# Point mutations in a minibinder against a fungal glutathione transferase

The target was a glutathione transferase from the leotiomyceta fungi, possibly a single domain of it. Its site was largely helical, with aromatic and aliphatic side chains flanked by charged residues and loops.

Target sequence: MGYFEQWASVEMANFDAVARPLQWEIIFKPITGESKNEELVHSLLATLAQKLDVYDRAILTKQKYMAGDTFTLVDIFYMPLMSYMFRMGFGHMITDRANVKAWWESVSSRDSWKRFGVGATV

Starting binder, 63 residues: MRELLESFGFKSIRLRAVGLALEAGSLEGRPERRAVRYFRRIAREVAELAEQIAEVARREARQ

Backbone model:
């Protein structure tokens, strides 16, 4: 096991720790009629911004995809939340970061991802 | 119930995203094999969560 693969596994868990509660607050709570926890959402978005800075400056300057030079499962793990960010009015967090923006445009132009948007509400 | 629904929703989104990528042939070689293994694993986890949700719903309906 290489050091990069170990880092990718650890970082994916850290991303999930932000992504899961954020998705619950902004996507699932509206379905159930619950009010979102605005303070928690603000905090989670700040944490996500810090992670996006790392992806932009340290990862995607060196490689085309999140796990290297080929499109992998790792890219797929990031994509649903990024898509929801645009729908929820937070797309600037992606487009303000040049390498993250380029990555998103590359992976989101795939036909499989366009089909994901249909019925992606849950 | 809340934690079960959160986990179910999160994993279902990933299951769908991975499944569509496999269908479209977006992955090849080692990445494809890893995605197939992950797809099978998370499908089992989603099915297990669905059973747990159903059991909680059944218990609550008795009250």

All structures and binding outcomes here were computed, and none was measured experimentally. The binder initially lay along the site mainly through its first helix, with further contacts from a loop and its second helix. Each mutant was compared with the reference, the best design up to that point.

## 1. Glutamate 48 to arginine

Mutating glutamate 48 to arginine was predicted to weaken binding greatly. No reliable pose emerged, yet Glu48, in the second helix, had made no steady contact with the target, so the interface offered no explanation.

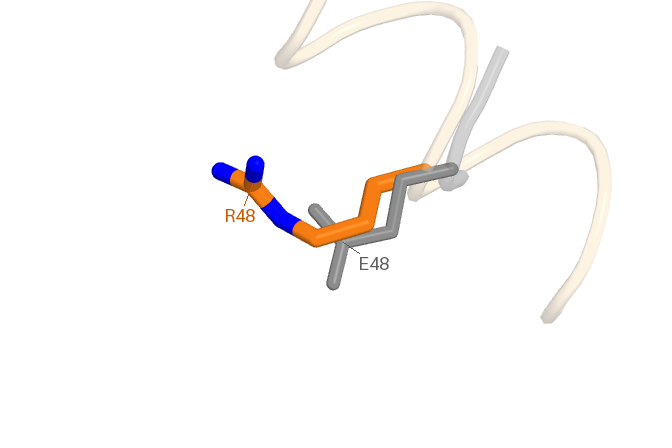
Glutamate 48 to arginine on the earlier pose, with the old side chain gray, the new one orange, and no target residue (blue in other close-ups) near enough to draw. These views use one predicted model apiece and draw its polar contacts as dashes; the text counts only contacts that most of the models share.

## 2. Isoleucine 13 to leucine

Changing isoleucine 13 to leucine sharply diminished predicted binding and left the binder's placement uncertain. In the first helix, Ile13 had nestled against target Phe28, Pro80, Tyr84 and Phe116. Because the two residues are isomers, this hydrophobic patch probably discriminated by shape.

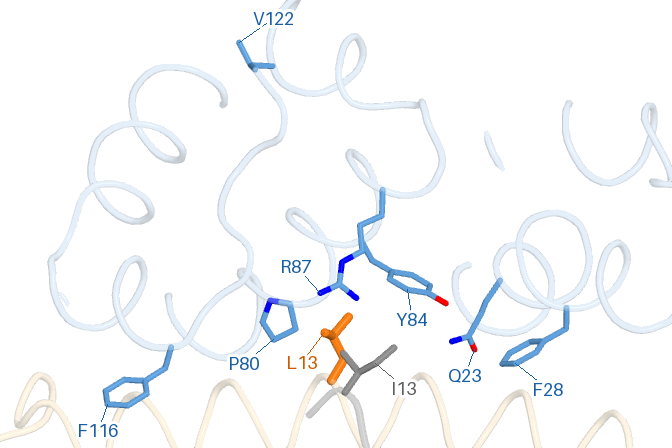
Isoleucine 13 to leucine, among target Phe28, Pro80, Tyr84 and Phe116.

## 3. Glutamate 23 to glycine

The mutation of glutamate 23 to glycine was predicted to weaken binding severely, with no dependable complex. Glu23 had formed a salt bridge with target Arg115. Glycine removed that charge and may also have loosened the end of the first helix.

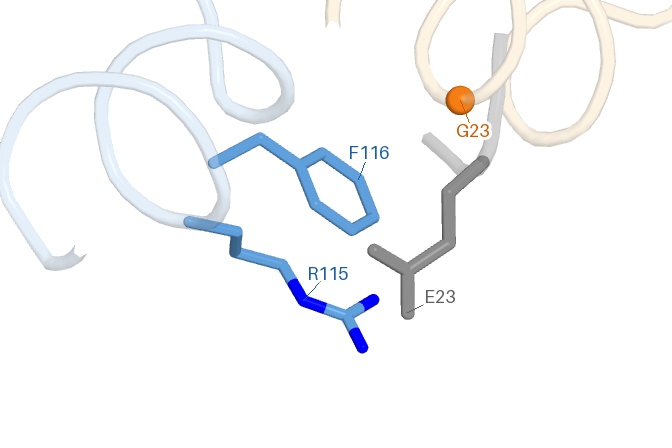
Glutamate 23 to glycine, near target Arg115 and Phe116.

## 4. Arginine 14 to leucine

With arginine 14 changed to leucine, predicted binding diminished greatly and the pose became uncertain. From the first helix, Arg14 had paired with target Asp16 and rested against target Phe77. Leucine could offer hydrophobic contact but no partner for the carboxylate, a plausible cause of the loss.

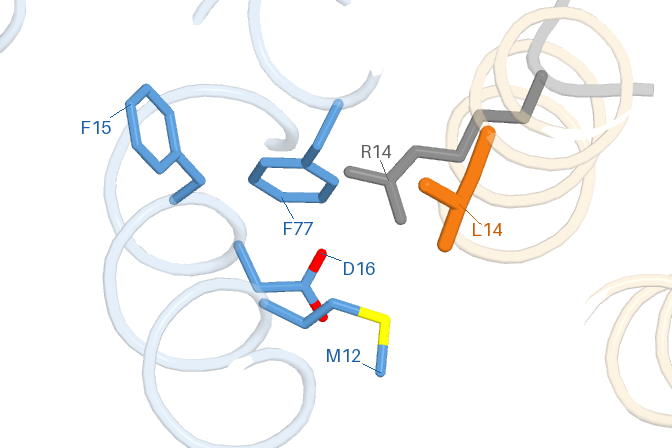
Arginine 14 to leucine, beside target Asp16 and Phe77.

## 5. Proline 31 to asparagine

Mutating proline 31 to asparagine was predicted to strengthen binding, and this mutant became the reference. Both residues touched target Thr72 from the start of the second helix, while binder Arg14 gained a hydrogen bond to the backbone of target Phe77. A small polar residue may have seated the binder better against the threonine-bearing loop.

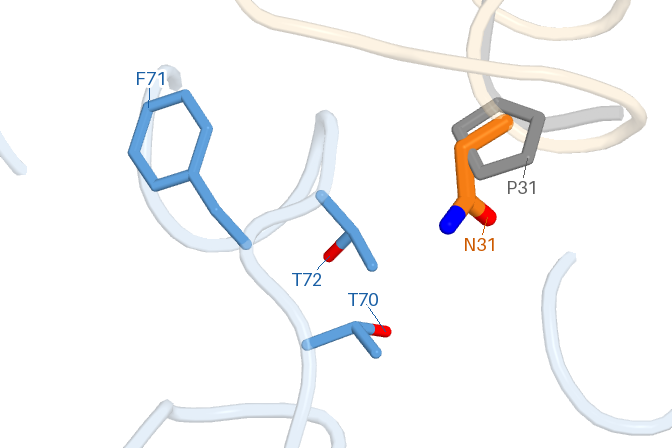
Proline 31 to asparagine, facing target Thr70, Phe71 and Thr72.

## 6. Arginine 34 to valine

Changing arginine 34 to valine left predicted binding about the same, so the reference stood. In the second helix, Arg34 had contacted target Phe4 and formed a salt bridge with target Glu5, whereas valine only grazed target Leu73. That ion pair appeared dispensable.

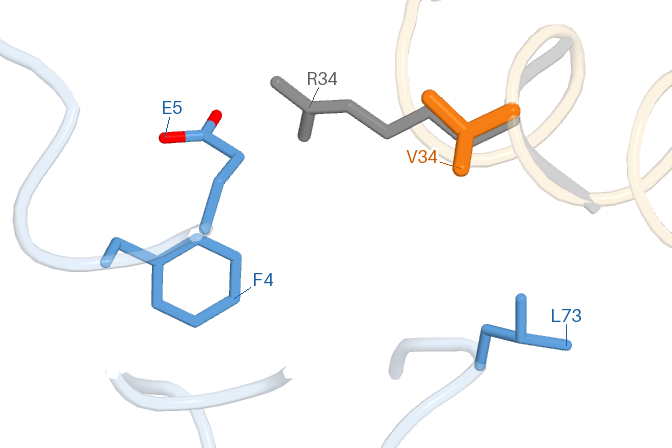
Arginine 34 to valine, near target Phe4, Glu5 and Leu73.

## 7. Phenylalanine 10 to serine

A large loss of binding was predicted for phenylalanine 10 to serine, which could not be placed reliably. The ring had extended from the first helix across target Asp16, Ala19, Arg20 and Gln23. Serine was presumably too small to cover that surface.

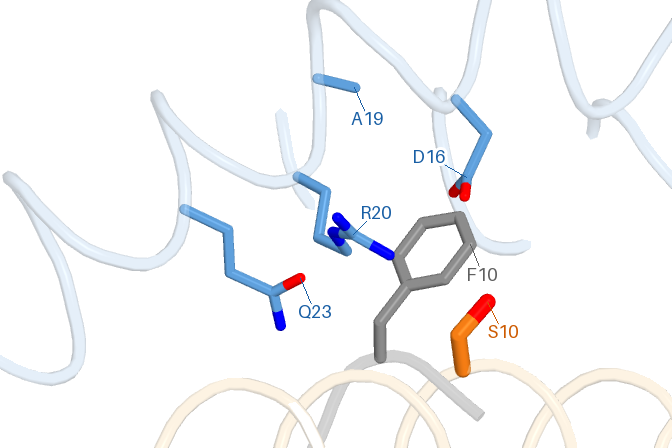
Phenylalanine 10 to serine, against target Asp16, Ala19, Arg20 and Gln23.

## 8. Asparagine 31 to phenylalanine

The mutation of asparagine 31 to phenylalanine was predicted to diminish binding greatly and gave no trustworthy pose. Proline and asparagine had both fitted against target Thr72, suggesting that the aromatic ring was too bulky for this loop.

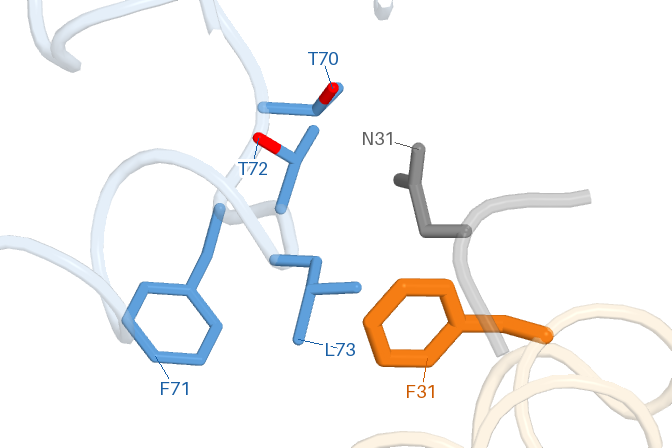
Asparagine 31 to phenylalanine, beside target Thr70, Phe71, Thr72 and Leu73.

## 9. Tyrosine 38 to methionine

Predicted binding hardly changed on mutating tyrosine 38 to methionine, and tyrosine was kept. Either residue reached from the second helix to target Leu73 and Phe77, and binder Val18 and Ile42 now also met that phenylalanine. A flexible hydrophobic chain could apparently stand in for the ring.

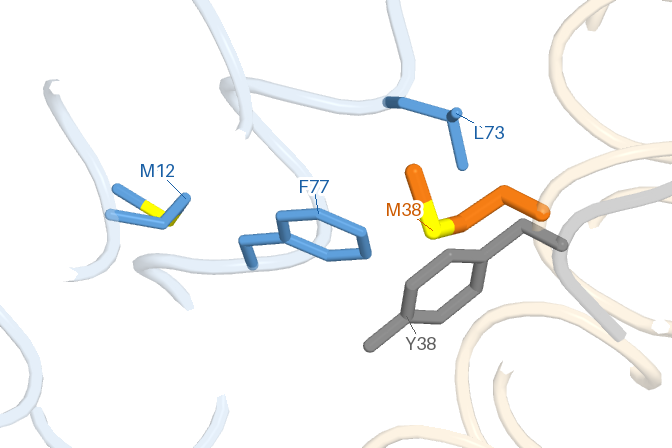
Tyrosine 38 to methionine, near target Leu73 and Phe77.

## 10. Alanine 35 to isoleucine

Changing alanine 35 to isoleucine was predicted to weaken binding markedly, leaving no convincing complex. Ala35, in the second helix, had only brushed target Leu73. The larger, branched side chain may have crowded either that residue or the binder's own helices.

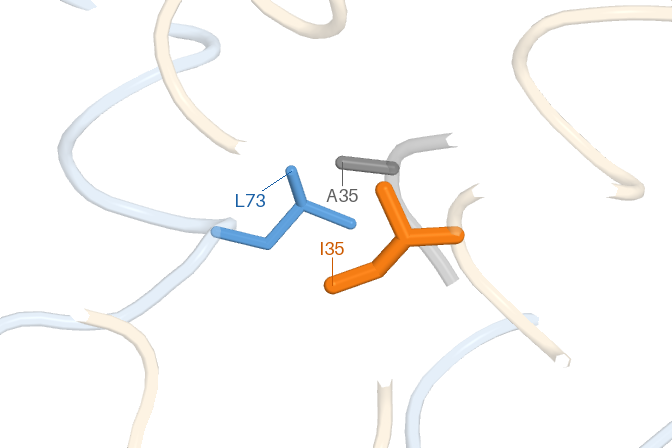
Alanine 35 to isoleucine, next to target Leu73.

## 11. Alanine 21 to methionine

The mutation of alanine 21 to methionine was predicted to boost binding and was carried forward. Alanine had touched only target Ile76, whereas methionine also reached target Phe71, Ser112 and Trp113. Its neighbor in the first helix, Ala17, gained contact with the same tryptophan. The long side chain probably filled a largely hydrophobic recess.

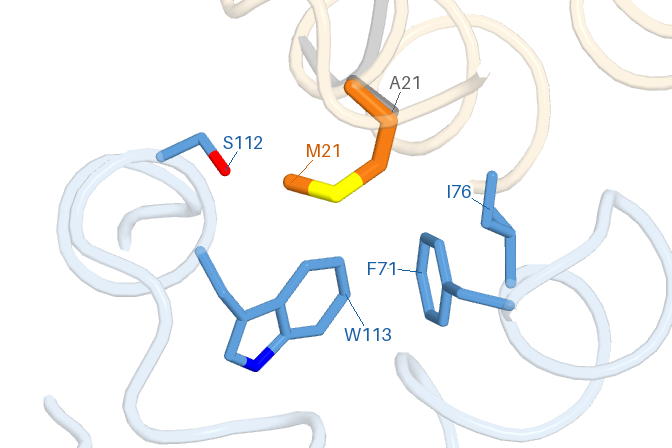
Alanine 21 to methionine, among target Phe71, Ile76, Ser112 and Trp113.

## 12. Tyrosine 38 to leucine

Mutating tyrosine 38 to leucine greatly diminished predicted binding. Leucine still met target Leu73 and Phe77, but binder Arg14 and Asn31 lost hydrogen bonds to the target, and binder Ala17 parted from target Trp113. With less reach than tyrosine or methionine, leucine may have shifted the whole binder.

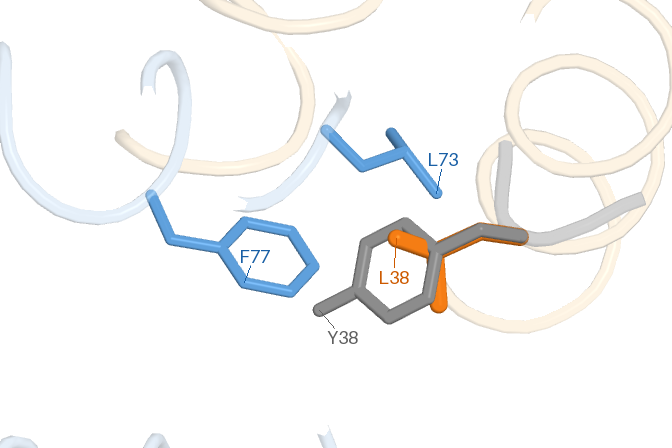
Tyrosine 38 to leucine, against target Leu73 and Phe77.

## 13. Glutamate 23 to arginine

Changing glutamate 23 to arginine made little difference to predicted binding and was not adopted. In this reference Glu23 only skimmed target Arg115, and arginine found no stable partner. The earlier loss with glycine may therefore have reflected helix stability more than charge, although the references differed.

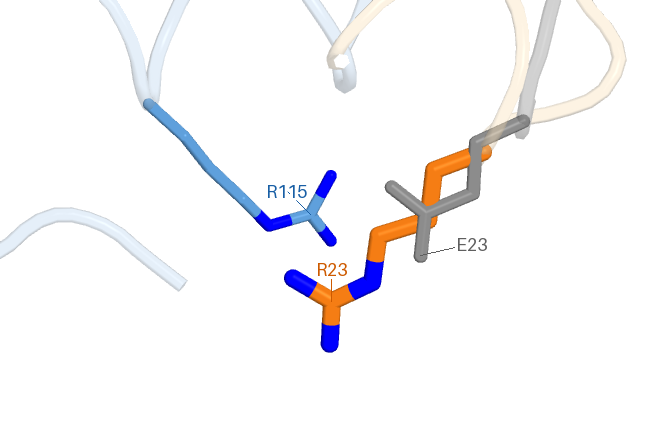
Glutamate 23 to arginine, near target Arg115.

## 14. Arginine 2 to tyrosine

With arginine 2 changed to tyrosine, predicted binding held roughly steady and the reference remained. Both side chains lay against target Trp24 at the start of the first helix. A few contacts lapsed elsewhere, but this position seemed not to require a charge.

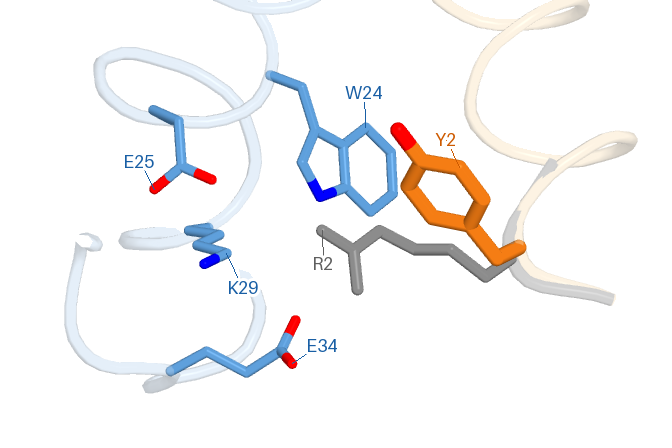
Arginine 2 to tyrosine, near target Trp24, Glu25, Lys29 and Glu34.

## 15. Methionine 21 to threonine

The mutation of methionine 21 to threonine was predicted to weaken binding substantially. Threonine touched target Ile76 but fell short of target Phe71, Ser112 and Trp113, and binder Glu6, Phe10 and Ile13 also lost contacts. Like alanine, it presumably left the recess underfilled.

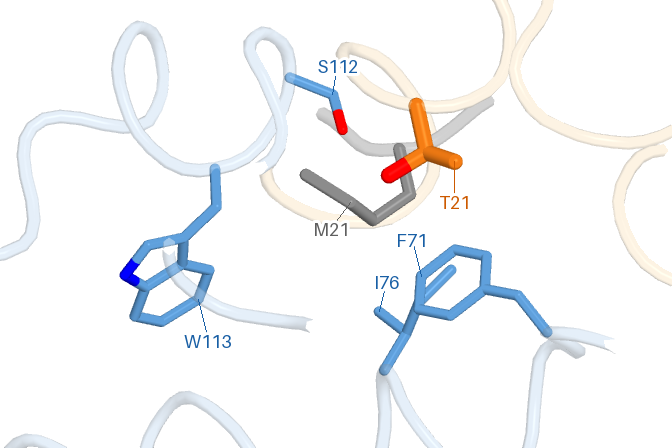
Methionine 21 to threonine, among target Phe71, Ile76, Ser112 and Trp113.

## 16. Alanine 24 to serine

Mutating alanine 24 to serine was predicted to strengthen binding, giving a new reference. At the end of the first helix, alanine had rested on target Ser112, whereas serine only grazed it and target Arg110. Binder Leu20 gained packing and a backbone hydrogen bond with target Ser112, while binder Arg16 lost hydrogen bonds to the target backbone. The benefit may have come indirectly, through a resettling of the helix.

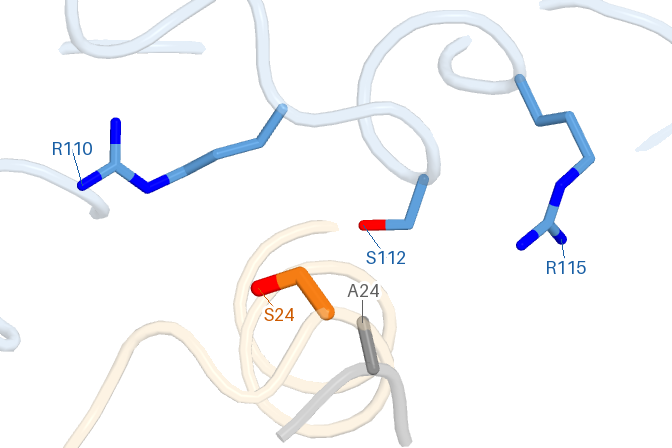
Alanine 24 to serine, beside target Arg110, Ser112 and Arg115.

## 17. Alanine 17 to glycine

Changing alanine 17 to glycine was predicted to diminish binding. The methyl group had sat against target Pro80 and Trp113, while glycine made only glancing contact with target Ile76, Trp113 and Phe116. Poorer packing and a more flexible first helix may both have contributed.

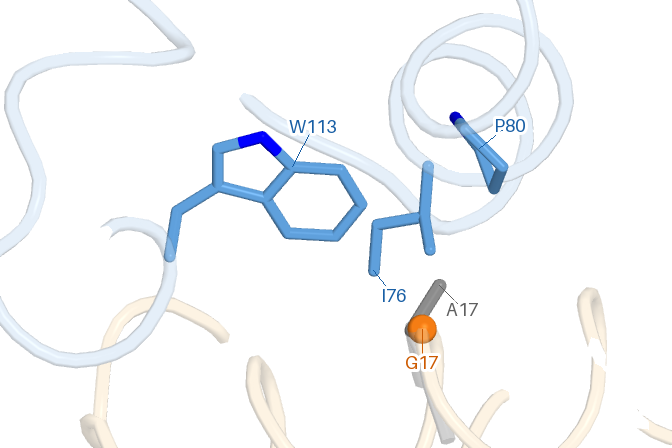
Alanine 17 to glycine, near target Ile76, Pro80 and Trp113.

## 18. Arginine 16 to glutamate

Predicted binding was essentially unaltered by mutating arginine 16 to glutamate, so arginine stayed. Both residues leaned from the first helix onto target Phe116. Glutamate removed a like-charge approach to target Arg115 and hydrogen-bonded to the backbone of target Gly117, yet charge seemed to matter little here.

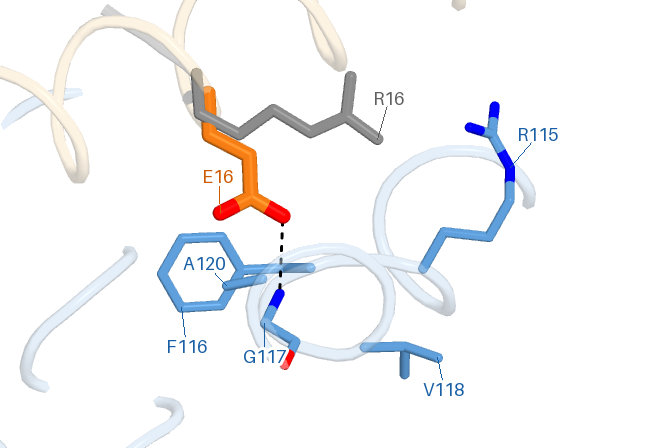
Arginine 16 to glutamate, near target Arg115, Phe116 and Gly117.

## The final design and the target's preferences

The best design combined proline 31 to asparagine, alanine 21 to methionine and alanine 24 to serine. It was predicted to bind far more strongly than the starting binder, with a confidently modelled interface.

Final binder: MRELLESFGFKSIRLRAVGLMLESGSLEGRNERRAVRYFRRIAREVAELAEQIAEVARREARQ

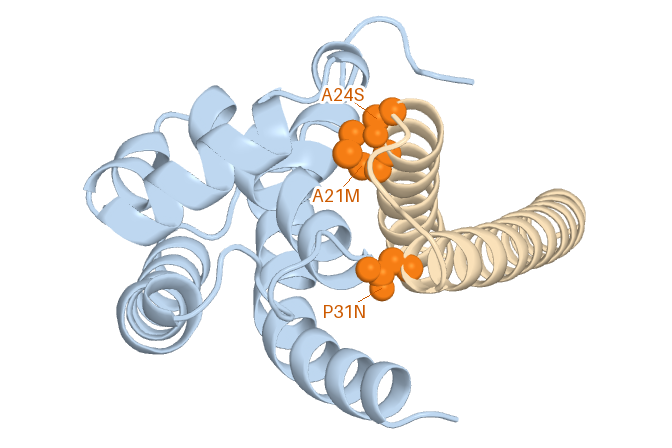
The final complex, with the target pale blue, the binder pale orange and the mutated side chains as orange spheres.

The predictions favored a first helix with closely fitted hydrophobic residues: Phe10 across target Asp16 and Arg20, Ile13 in the patch around target Tyr84, Ala17 against target Pro80, and a long Met21 reaching target Phe71 and Trp113. They also favored binder Arg14 opposite target Asp16, and serine over alanine at binder position 24.

In the second helix, they favored a compact, polar Asn31, which in the final model hydrogen-bonded to target Thr70 and the backbone of target Phe71. A small Ala35 and either tyrosine or methionine at position 38 suited target Leu73. Binder positions 2, 16 and 34 tolerated changes of charge.

The predictions argued against leucine at binder positions 13, 14 and 38, glycine at 17 and 23, short side chains at 10 and 21, bulk at 31 and 35, and arginine at 48, even though that position lay outside the interface.